Binding Imm3, an immunity protein from Paenibacillus, meant covering a long, largely helical surface where leucines and isoleucines lie among charged side chains and loops. A partner for such a site has to shield hydrocarbon from water without leaving polar groups buried and unpaired. The variants ranked here came from an 85-residue minibinder with two helices. Their structures and outcomes were all computed, so each effect on binding is a plausible estimate and not a measurement.

Target sequence: MDDWGYEELFEAVNRNYNNYLEKKLSNQHALARTSYDFETVRNEGIIENIIVSTAMGEIILSHQKVLIGNLKSIEESLIKFNPDELLGQISDEDLADLTTRINNVLVSLNEMPIDYNSRIEK

Starting binder: SAEQLAKDIAENRRFVAEIKRLLADFGKLQKEASDTFKKIKADPGNQELKRKDLDLARLIRDSLAEIARVDFDYVVFLANAKRRQ

Predicted complex (target, then binder):
């Protein structure tokens, strides 16, 4: 068995995962299919199995870091409101846009989006 | 009314505190995942670490979903408080 470098195998796993995303699979389906595609490599040796499993874990963490970055950006916009003054000059359009962005995060996590308009007071 | 404004200020503070707590909890999960990844690199045959890594990924995903739901509720609260002005 030739030495699979950590980086070589890690990059192969990432490339496979991203190819599935380009085919419009959800993150969860792309992860599952990538895991299946590398099943033989994972079964051939202890080190190869760990490298593949680690690469899958880092993909999950990296995806989650992007989602956190998006949530932090949304939250920074929201927290600019003074806690004692709720209503700075954030527009209704900006509030609706924030809910759209949050729903994109929920869908990326295989959660159902939330209906904004049904929750707004008249 | 002054009474409604006081309620809205209190509710805003409750949301901000909740969001900060959830972000702190998430930060702890991220650190544990990073530490577990380093341990896997140092001990690549350890199946217990691999299982822990998968469990942490699931917990992190669940934490992100909760944060997103609370952020959504906060935006709804802000929109409603704004309409009451």
């Amino acid at each position: 068995m030739d030495d699979w470098g950590y980086e070589e195998l890690f990059e192969a796993v990432n490339r496979n995962y991203n190819n599935y995303l380009e085919k419009k699979l959800s993150n969860q389906h792309a992860l599952a299919r990538t895991s299946y595609d590398f099943e033989t490599v994972r079964n051939e040796g202890i080190i190869e199995n760990i490298i593949v499993s680690t690469a899958m874990g880092e993909i999950i963490l990296s995806h989650q870091k992007v989602l956190i970055g998006n949530l932090k950006s949304i939250e920074e916009s929201l927290i600019k409101f003074n806690p004692d003054e709720l209503l700075g000059q954030i527009s209704d359009e900006d509030l609706a846009d924030l809910t759209t962005r949050i729903n994109n995060v929920l869908v990326s996590l295989n959660e159902m989006p939330i209906d904004y308009n049904s929750r707004i007071e008249k | 009314s002054a009474e409604q404004l006081a309620k809205d200020i209190a509710e805003n503070r409750r949301f901000v505190a909740e969001i900060k707590r959830l972000l702190a909890d998430f930060g702890k999960l991220q650190k544990e995942a990073s530490d577990t990844f380093k341990k896997i690199k140092a001990d690549p045959g350890n199946q217990e670490l691999k299982r822990k890594d998968l469990d942490l990924a699931r917990l992190i995903r669940d934490s992100l979903a909760e944060i997103a739901r609370v952020d959504f509720d906060y935006v709804v609260f802000l929109a409603n408080a704004k309409r009451r002005q």

Each mutant was made from, and compared with, the parent sequence, meaning the best design up to that point.

V16R strengthened the modelled interaction and became part of the parent sequence. Val16, in the binder's first helix, had made no lasting contact with the target. Arginine reached the target's Ile79, lying against it and hydrogen bonding to its backbone and that of Phe81. The gain probably came from length and polarity together, since a guanidinium group can donate hydrogen bonds to carbonyls well beyond the reach of valine.

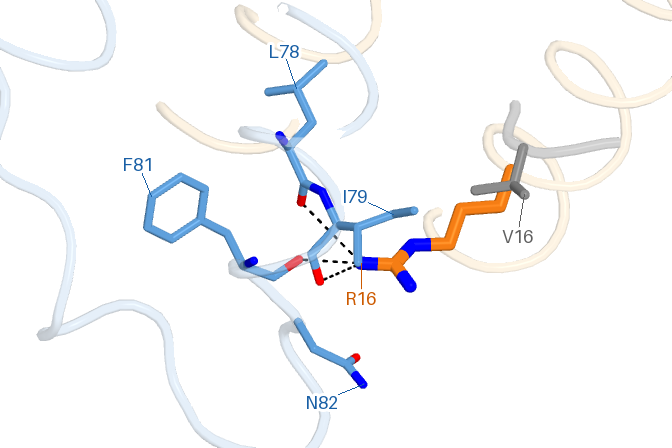
V16R, with the old side chain in gray, the new one in orange, and target residues Leu78, Ile79, Phe81 and Asn82 in blue. The close-ups each come from a single predicted structure, whose polar contacts are dashed; some don't hold up in repeat predictions, and the text doesn't count them.

With V76F, the predicted interaction became far weaker. In the binder's second helix, Val76 had rested against the target's Tyr116 and Arg119. Phenylalanine kept Arg119 but exchanged Tyr116 for Ile120. That exchange alone hardly explained so large a loss, though the ring may have been too bulky for a space suited to valine.

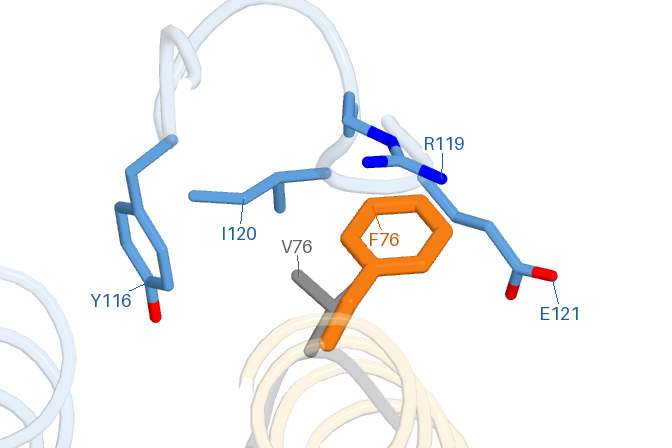
V76F beside target residues Tyr116, Arg119, Ile120 and Glu121.

F72S/D73W also weakened the modelled interaction greatly. Binder Phe72 had sat among the target's Thr99, Ile102, Ile114 and Tyr116, while binder Asp73 formed a salt bridge with target Arg119. Neither replacement held a contact. The binder shifted, and its Arg16 lost hold of target Ile79. Nonpolar packing and a charge pair disappeared together, so their costs could not be separated.

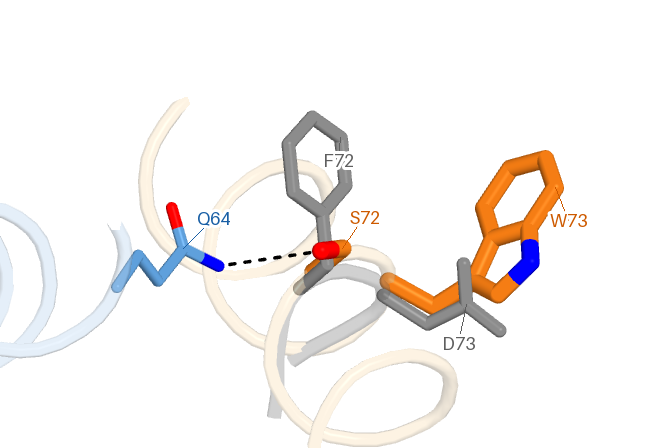
F72S/D73W, with the old binder laid onto the new pose and target Gln64 drawn.

The F26N/K50W mutant had a stronger predicted interaction, and both edits were carried forward. In the first helix, asparagine lay against target Ile68 as phenylalanine had. In the second, tryptophan met target Ser53, where lysine had found no regular partner. The binder's Leu5 and Asp8 also picked up target Pro83, and its Arg16 hydrogen bonded to target Asn82. The broad indole may have extended the interface, but neither edit was tested alone.

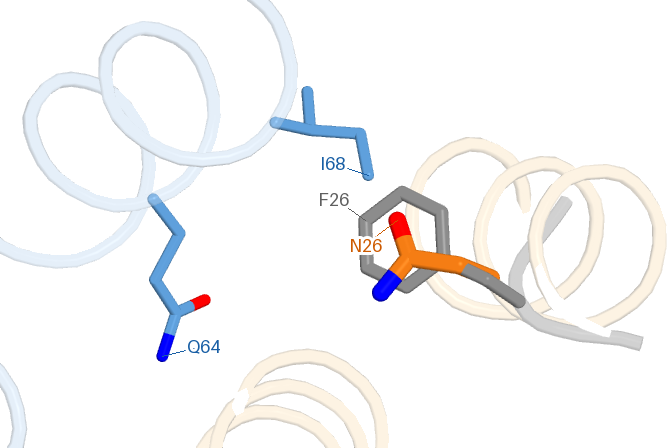
F26N beside target residues Gln64 and Ile68.

F37L/F72L left the modelled interaction about the same and was not kept. At binder position 37, leucine retained the target's Glu58 and Leu61 and traded Thr54 for Gly57. At position 72, it retained the target's Thr99, Ile102 and Ile114 but lost Tyr116, which binder Val75 and Ala79 now touched. Both positions seemed able to do without an aromatic ring when a sizeable nonpolar side chain remained.

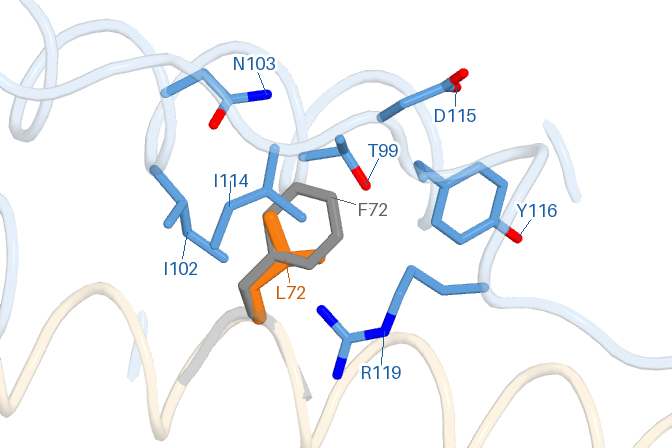
F72L among target residues including Thr99, Ile102, Ile114 and Tyr116.

D53F made the computed interaction much weaker. Asp53, in the binder's second helix, had no persistent target contact, and the mutant could not be placed on the target with confidence. There were therefore no reliable new contacts to explain the loss. A position without a partner was evidently not free to take any side chain.

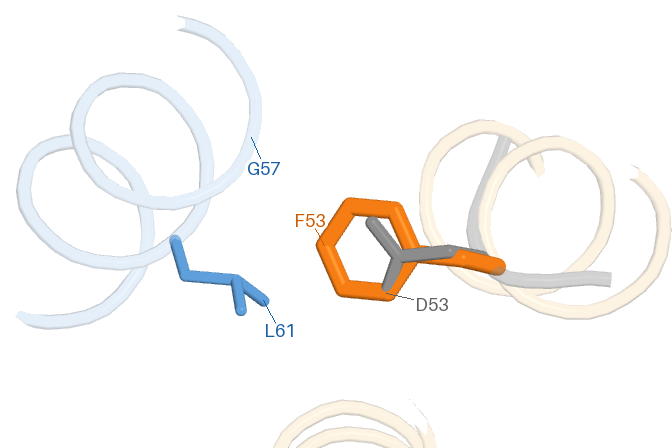
D53F laid onto the earlier design's pose, near target residues Gly57 and Leu61.

After R83A, predicted binding was essentially unchanged, and the parent sequence stayed as it was. Near the end of the second helix, binder Arg83 had leaned on target Ile120 and hydrogen bonded to the backbone of target Glu121. Alanine did neither. These contacts apparently added little, perhaps because water competes well for hydrogen bonds at the edge of an interface.

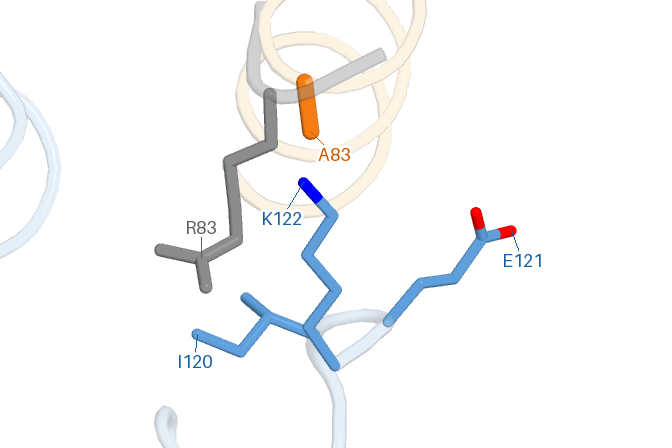
R83A beside target residues Ile120, Glu121 and Lys122.

V75L gave a stronger modelled interaction and entered the parent sequence. Binder Val75 had touched the target's Leu78, Leu95 and Thr99, and leucine kept these while reaching Leu98 and Ile102. The extra carbon probably filled this hydrophobic hollow more completely. Elsewhere, binder Leu23 gained target Leu71 and binder Asp71 gained target Ile74 and Leu78, although the recently added contacts with target Pro83 and Asn82 lapsed.

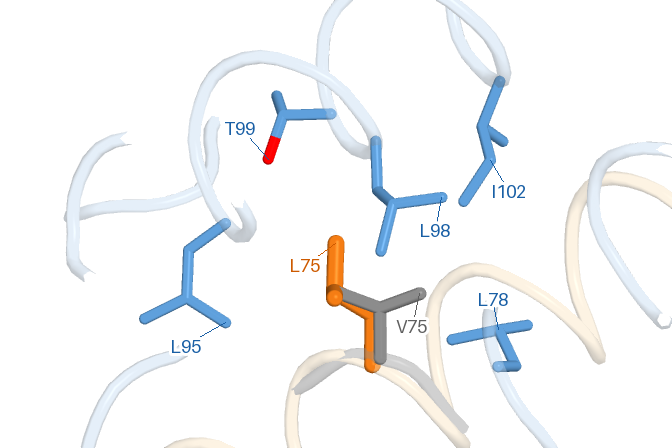
V75L among target residues Leu78, Leu95, Leu98, Thr99 and Ile102.

D53F, repeated on the updated parent sequence, again left the predicted interaction far weaker. As before, the aspartate had no regular partner and the mutant had no trustworthy placement. The ring might have crowded the nearby target helix, or the lost charge might have mattered within the binder, but the contacts established neither.

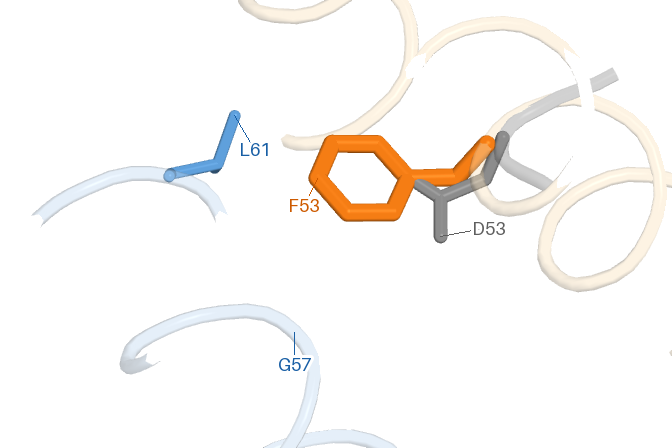
D53F superimposed on the earlier design's pose, with target residues Gly57 and Leu61.

S34V made little difference to the modelled interaction and was set aside. Serine at this first-helix position only grazed target Leu61, and valine did the same. Elsewhere, binder Asp8 and Arg16 regained target Pro83 and Asn82, while binder Lys82 lost its salt bridge to target Asp92. A more hydrophobic side chain presumably offered little where it had almost nothing to bury itself against.

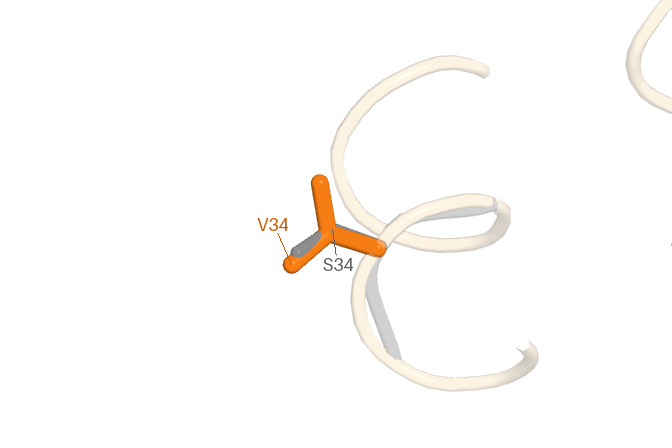
S34V, with no target residue close enough to be drawn.

With N26V/L64V, the computed interaction grew stronger, and this mutant became the parent sequence. Binder position 26 stayed against target Ile68, now with a nonpolar side chain. At binder position 64, valine kept the target's Leu67, Leu71 and Leu109 but gave up Gln64 and Ile68. The binder's Gln30 moved from target Gln64 to Lys65, and its Arg61 gained target Leu109. A better match to the isoleucine, an easier fit at position 64, or both could have accounted for the gain.

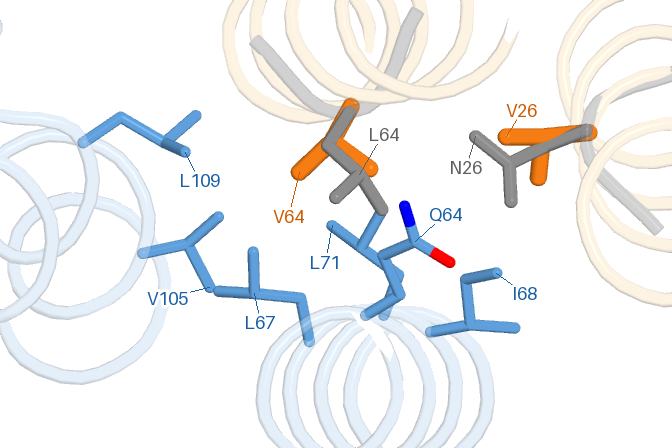
N26V/L64V among target residues including Leu67, Ile68, Leu71 and Leu109.

R69A/Y74H weakened the predicted interaction. Binder Arg69 had lain along target Leu106 and formed a salt bridge with target Glu111, and alanine lost both. Histidine at binder position 74 still touched target Leu78, as tyrosine had. The binder's Ala68 and Phe72 also lost target Val105 and Thr99, respectively. Removing the arginine was the more visible change, though the smaller, more polar histidine may have contributed.

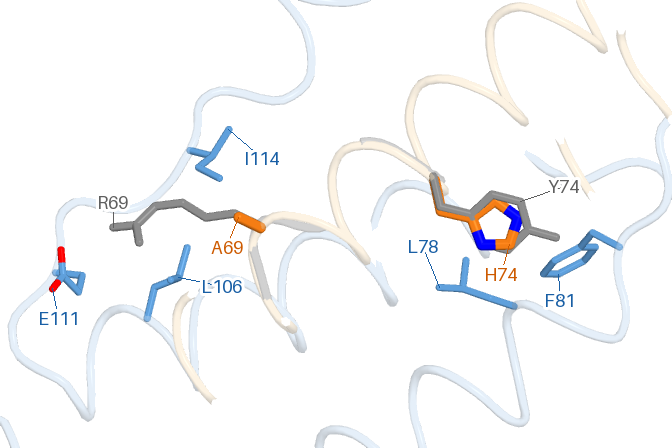
R69A/Y74H with target residues Leu78, Phe81, Leu106, Glu111 and Ile114.

The modelled interaction was also weaker for L23E/D73Y. Binder Leu23 had covered the target's Leu71, Lys72 and Glu75, whereas glutamate kept only the packing on Lys72 and brought a negative charge close to Glu75. Tyrosine at binder position 73 touched target Arg119 but could not replace the salt bridge. Binder Arg16 lost its hydrogen bonds to the target backbone as well. Charge repulsion and the missing ion pair were both plausible causes.

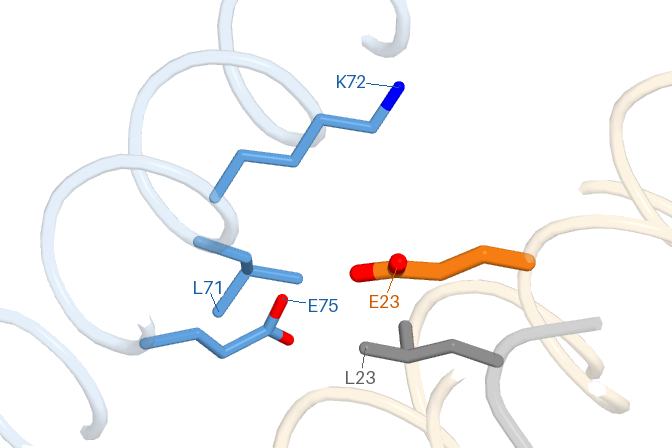
L23E beside target residues Leu71, Lys72 and Glu75.

S34V/R61F brought no clear change in predicted binding and was not carried forward. Binder Val34 again only brushed target Leu61. In the second helix, Arg61 had touched target Leu109, and phenylalanine added the target's Gln28, Ile60, His63, Gln64 and Leu67. The wider footprint gave no evident advantage, possibly because covering polar side chains with a ring offset the benefit of covering nonpolar ones.

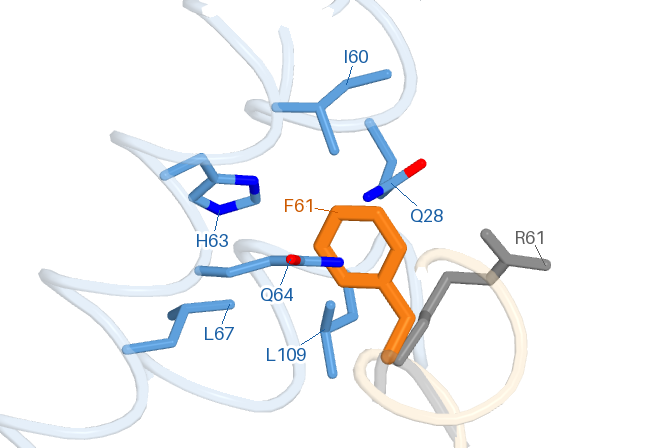
R61F among target residues Gln28, Ile60, His63, Gln64, Leu67 and Leu109.

Under L5A/K82R, the modelled interaction held about level, and the parent sequence was retained. Alanine gave up the contact between binder Leu5 and target Asp84. Arginine at binder position 82 preserved lysine's packing and backbone hydrogen bond with target Ile90, adding contact with target Gln89 and a salt bridge to Asp92. Either these peripheral changes mattered little or they cancelled.

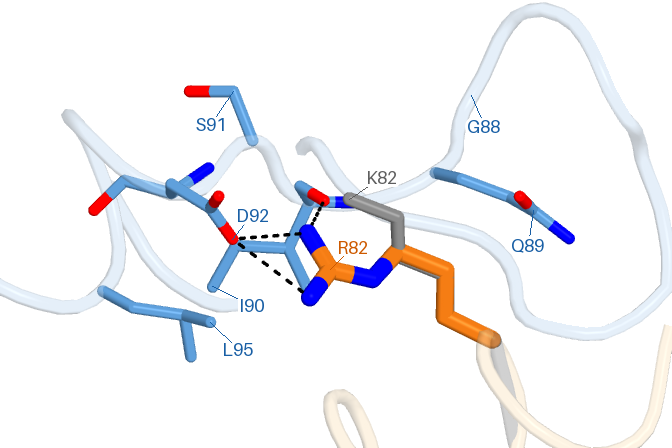
K82R beside target residues including Gln89, Ile90 and Asp92.

I9V/D71E likewise produced a computed interaction of similar strength and was not adopted. Binder Ile9 had rested on target Asp84, while the shorter valine only skimmed target Pro83. Glutamate at binder position 71 kept the target's Ile74 and Leu78 and swapped Ile102 for Leu71. Each edit preserved the chemical character of its side chain, which may explain why the pair was tolerated.

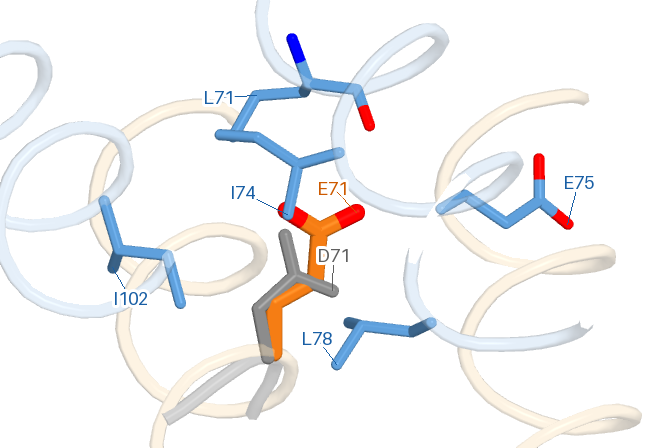
D71E among target residues Leu71, Ile74, Glu75, Leu78 and Ile102.

A79P/K82A reduced the strength of the predicted interaction. Binder Ala79 had touched target Leu95, and proline met target Ile90 instead. Alanine at binder position 82 lost lysine's packing and hydrogen bond with that isoleucine and scarcely reached target Gly88. Proline lacks the amide hydrogen that a helix uses, so it may have distorted the end of the second helix, but its effect was not separated from the loss of lysine.

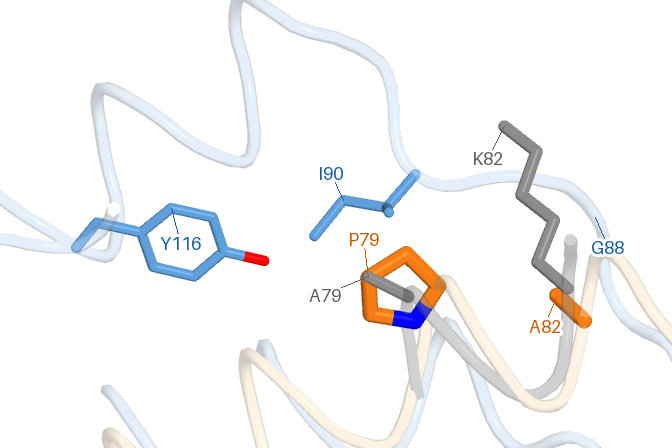
A79P/K82A, with the old binder laid onto the new pose and target residues Gly88, Ile90 and Tyr116 drawn.

For V64W/Q85M, the modelled interaction was far weaker. Binder Val64 had fitted against the target's Leu67, Leu71 and Leu109, and tryptophan kept only Leu71 of these while gaining Ile68. Methionine at the binder's C-terminus touched target Leu87 just as glutamine had. Far from position 64, binder Arg16 lost target Ile79. Overfilling by the indole seemed the likelier cause, although the pairing left that unproven.

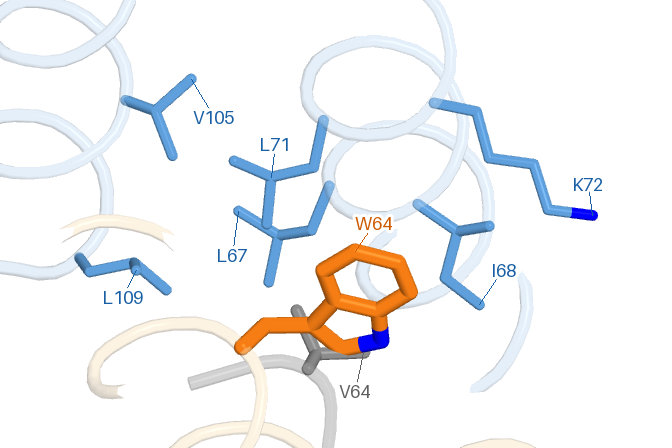
V64W among target residues including Leu67, Ile68, Leu71 and Leu109.

A33I weakened the predicted interaction sharply. In the binder's first helix, Ala33 had lain just within reach of the target's Leu61 and Gln64, and isoleucine pressed on Ile60 instead. Distant contacts suffered: the binder's Leu5, Asn12 and Arg16 lost target Asp84, Pro83 and Phe81, respectively, and its Asp71 came near the like charge of target Glu75. The branched side chain may have nudged the whole helix out of position.

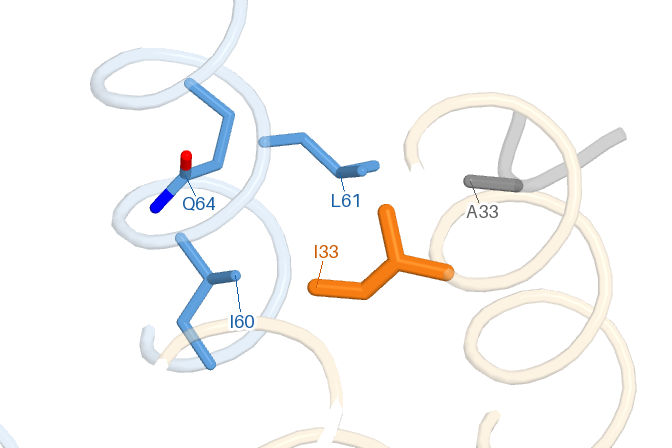
A33I beside target residues Ile60, Leu61 and Gln64.

The best design overall was the one produced by N26V/L64V, which differed from the start by V16R/F26V/K50W/L64V/V75L. Its modelled interaction was far stronger than that of the starting binder, and its interface was predicted with confidence.

Final binder: SAEQLAKDIAENRRFRAEIKRLLADVGKLQKEASDTFKKIKADPGNQELWRKDLDLARLIRDSVAEIARVDFDYLVFLANAKRRQ

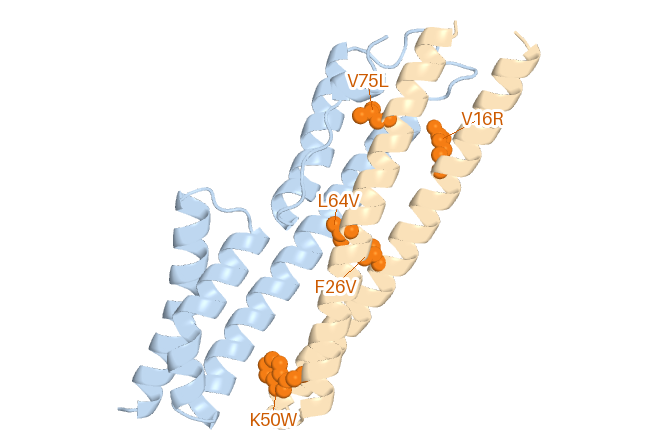
The whole final complex, with the target in pale blue, the binder in pale orange, and side chains that differ from the start as orange spheres.

Against this target, the predictions favored a second helix with nonpolar side chains sized to their sites: leucine at binder position 75, phenylalanine or leucine at 72, and compact valines at 64 and 76. Around that core, they favored binder Arg16 reaching the target backbone at Ile79 and Phe81. Evidence from paired edits also supported the binder's Leu23, Val26 and Trp50, and keeping its Arg69 and Asp73 opposite the target's Glu111 and Arg119. Binder positions 34 and 83 were more forgiving.

The predictions disfavored added bulk at binder positions 33, 53 and 76, and probably at 64. With less certainty, they argued against a small polar residue at 72, an acid at 23 facing target Glu75, and proline at 79.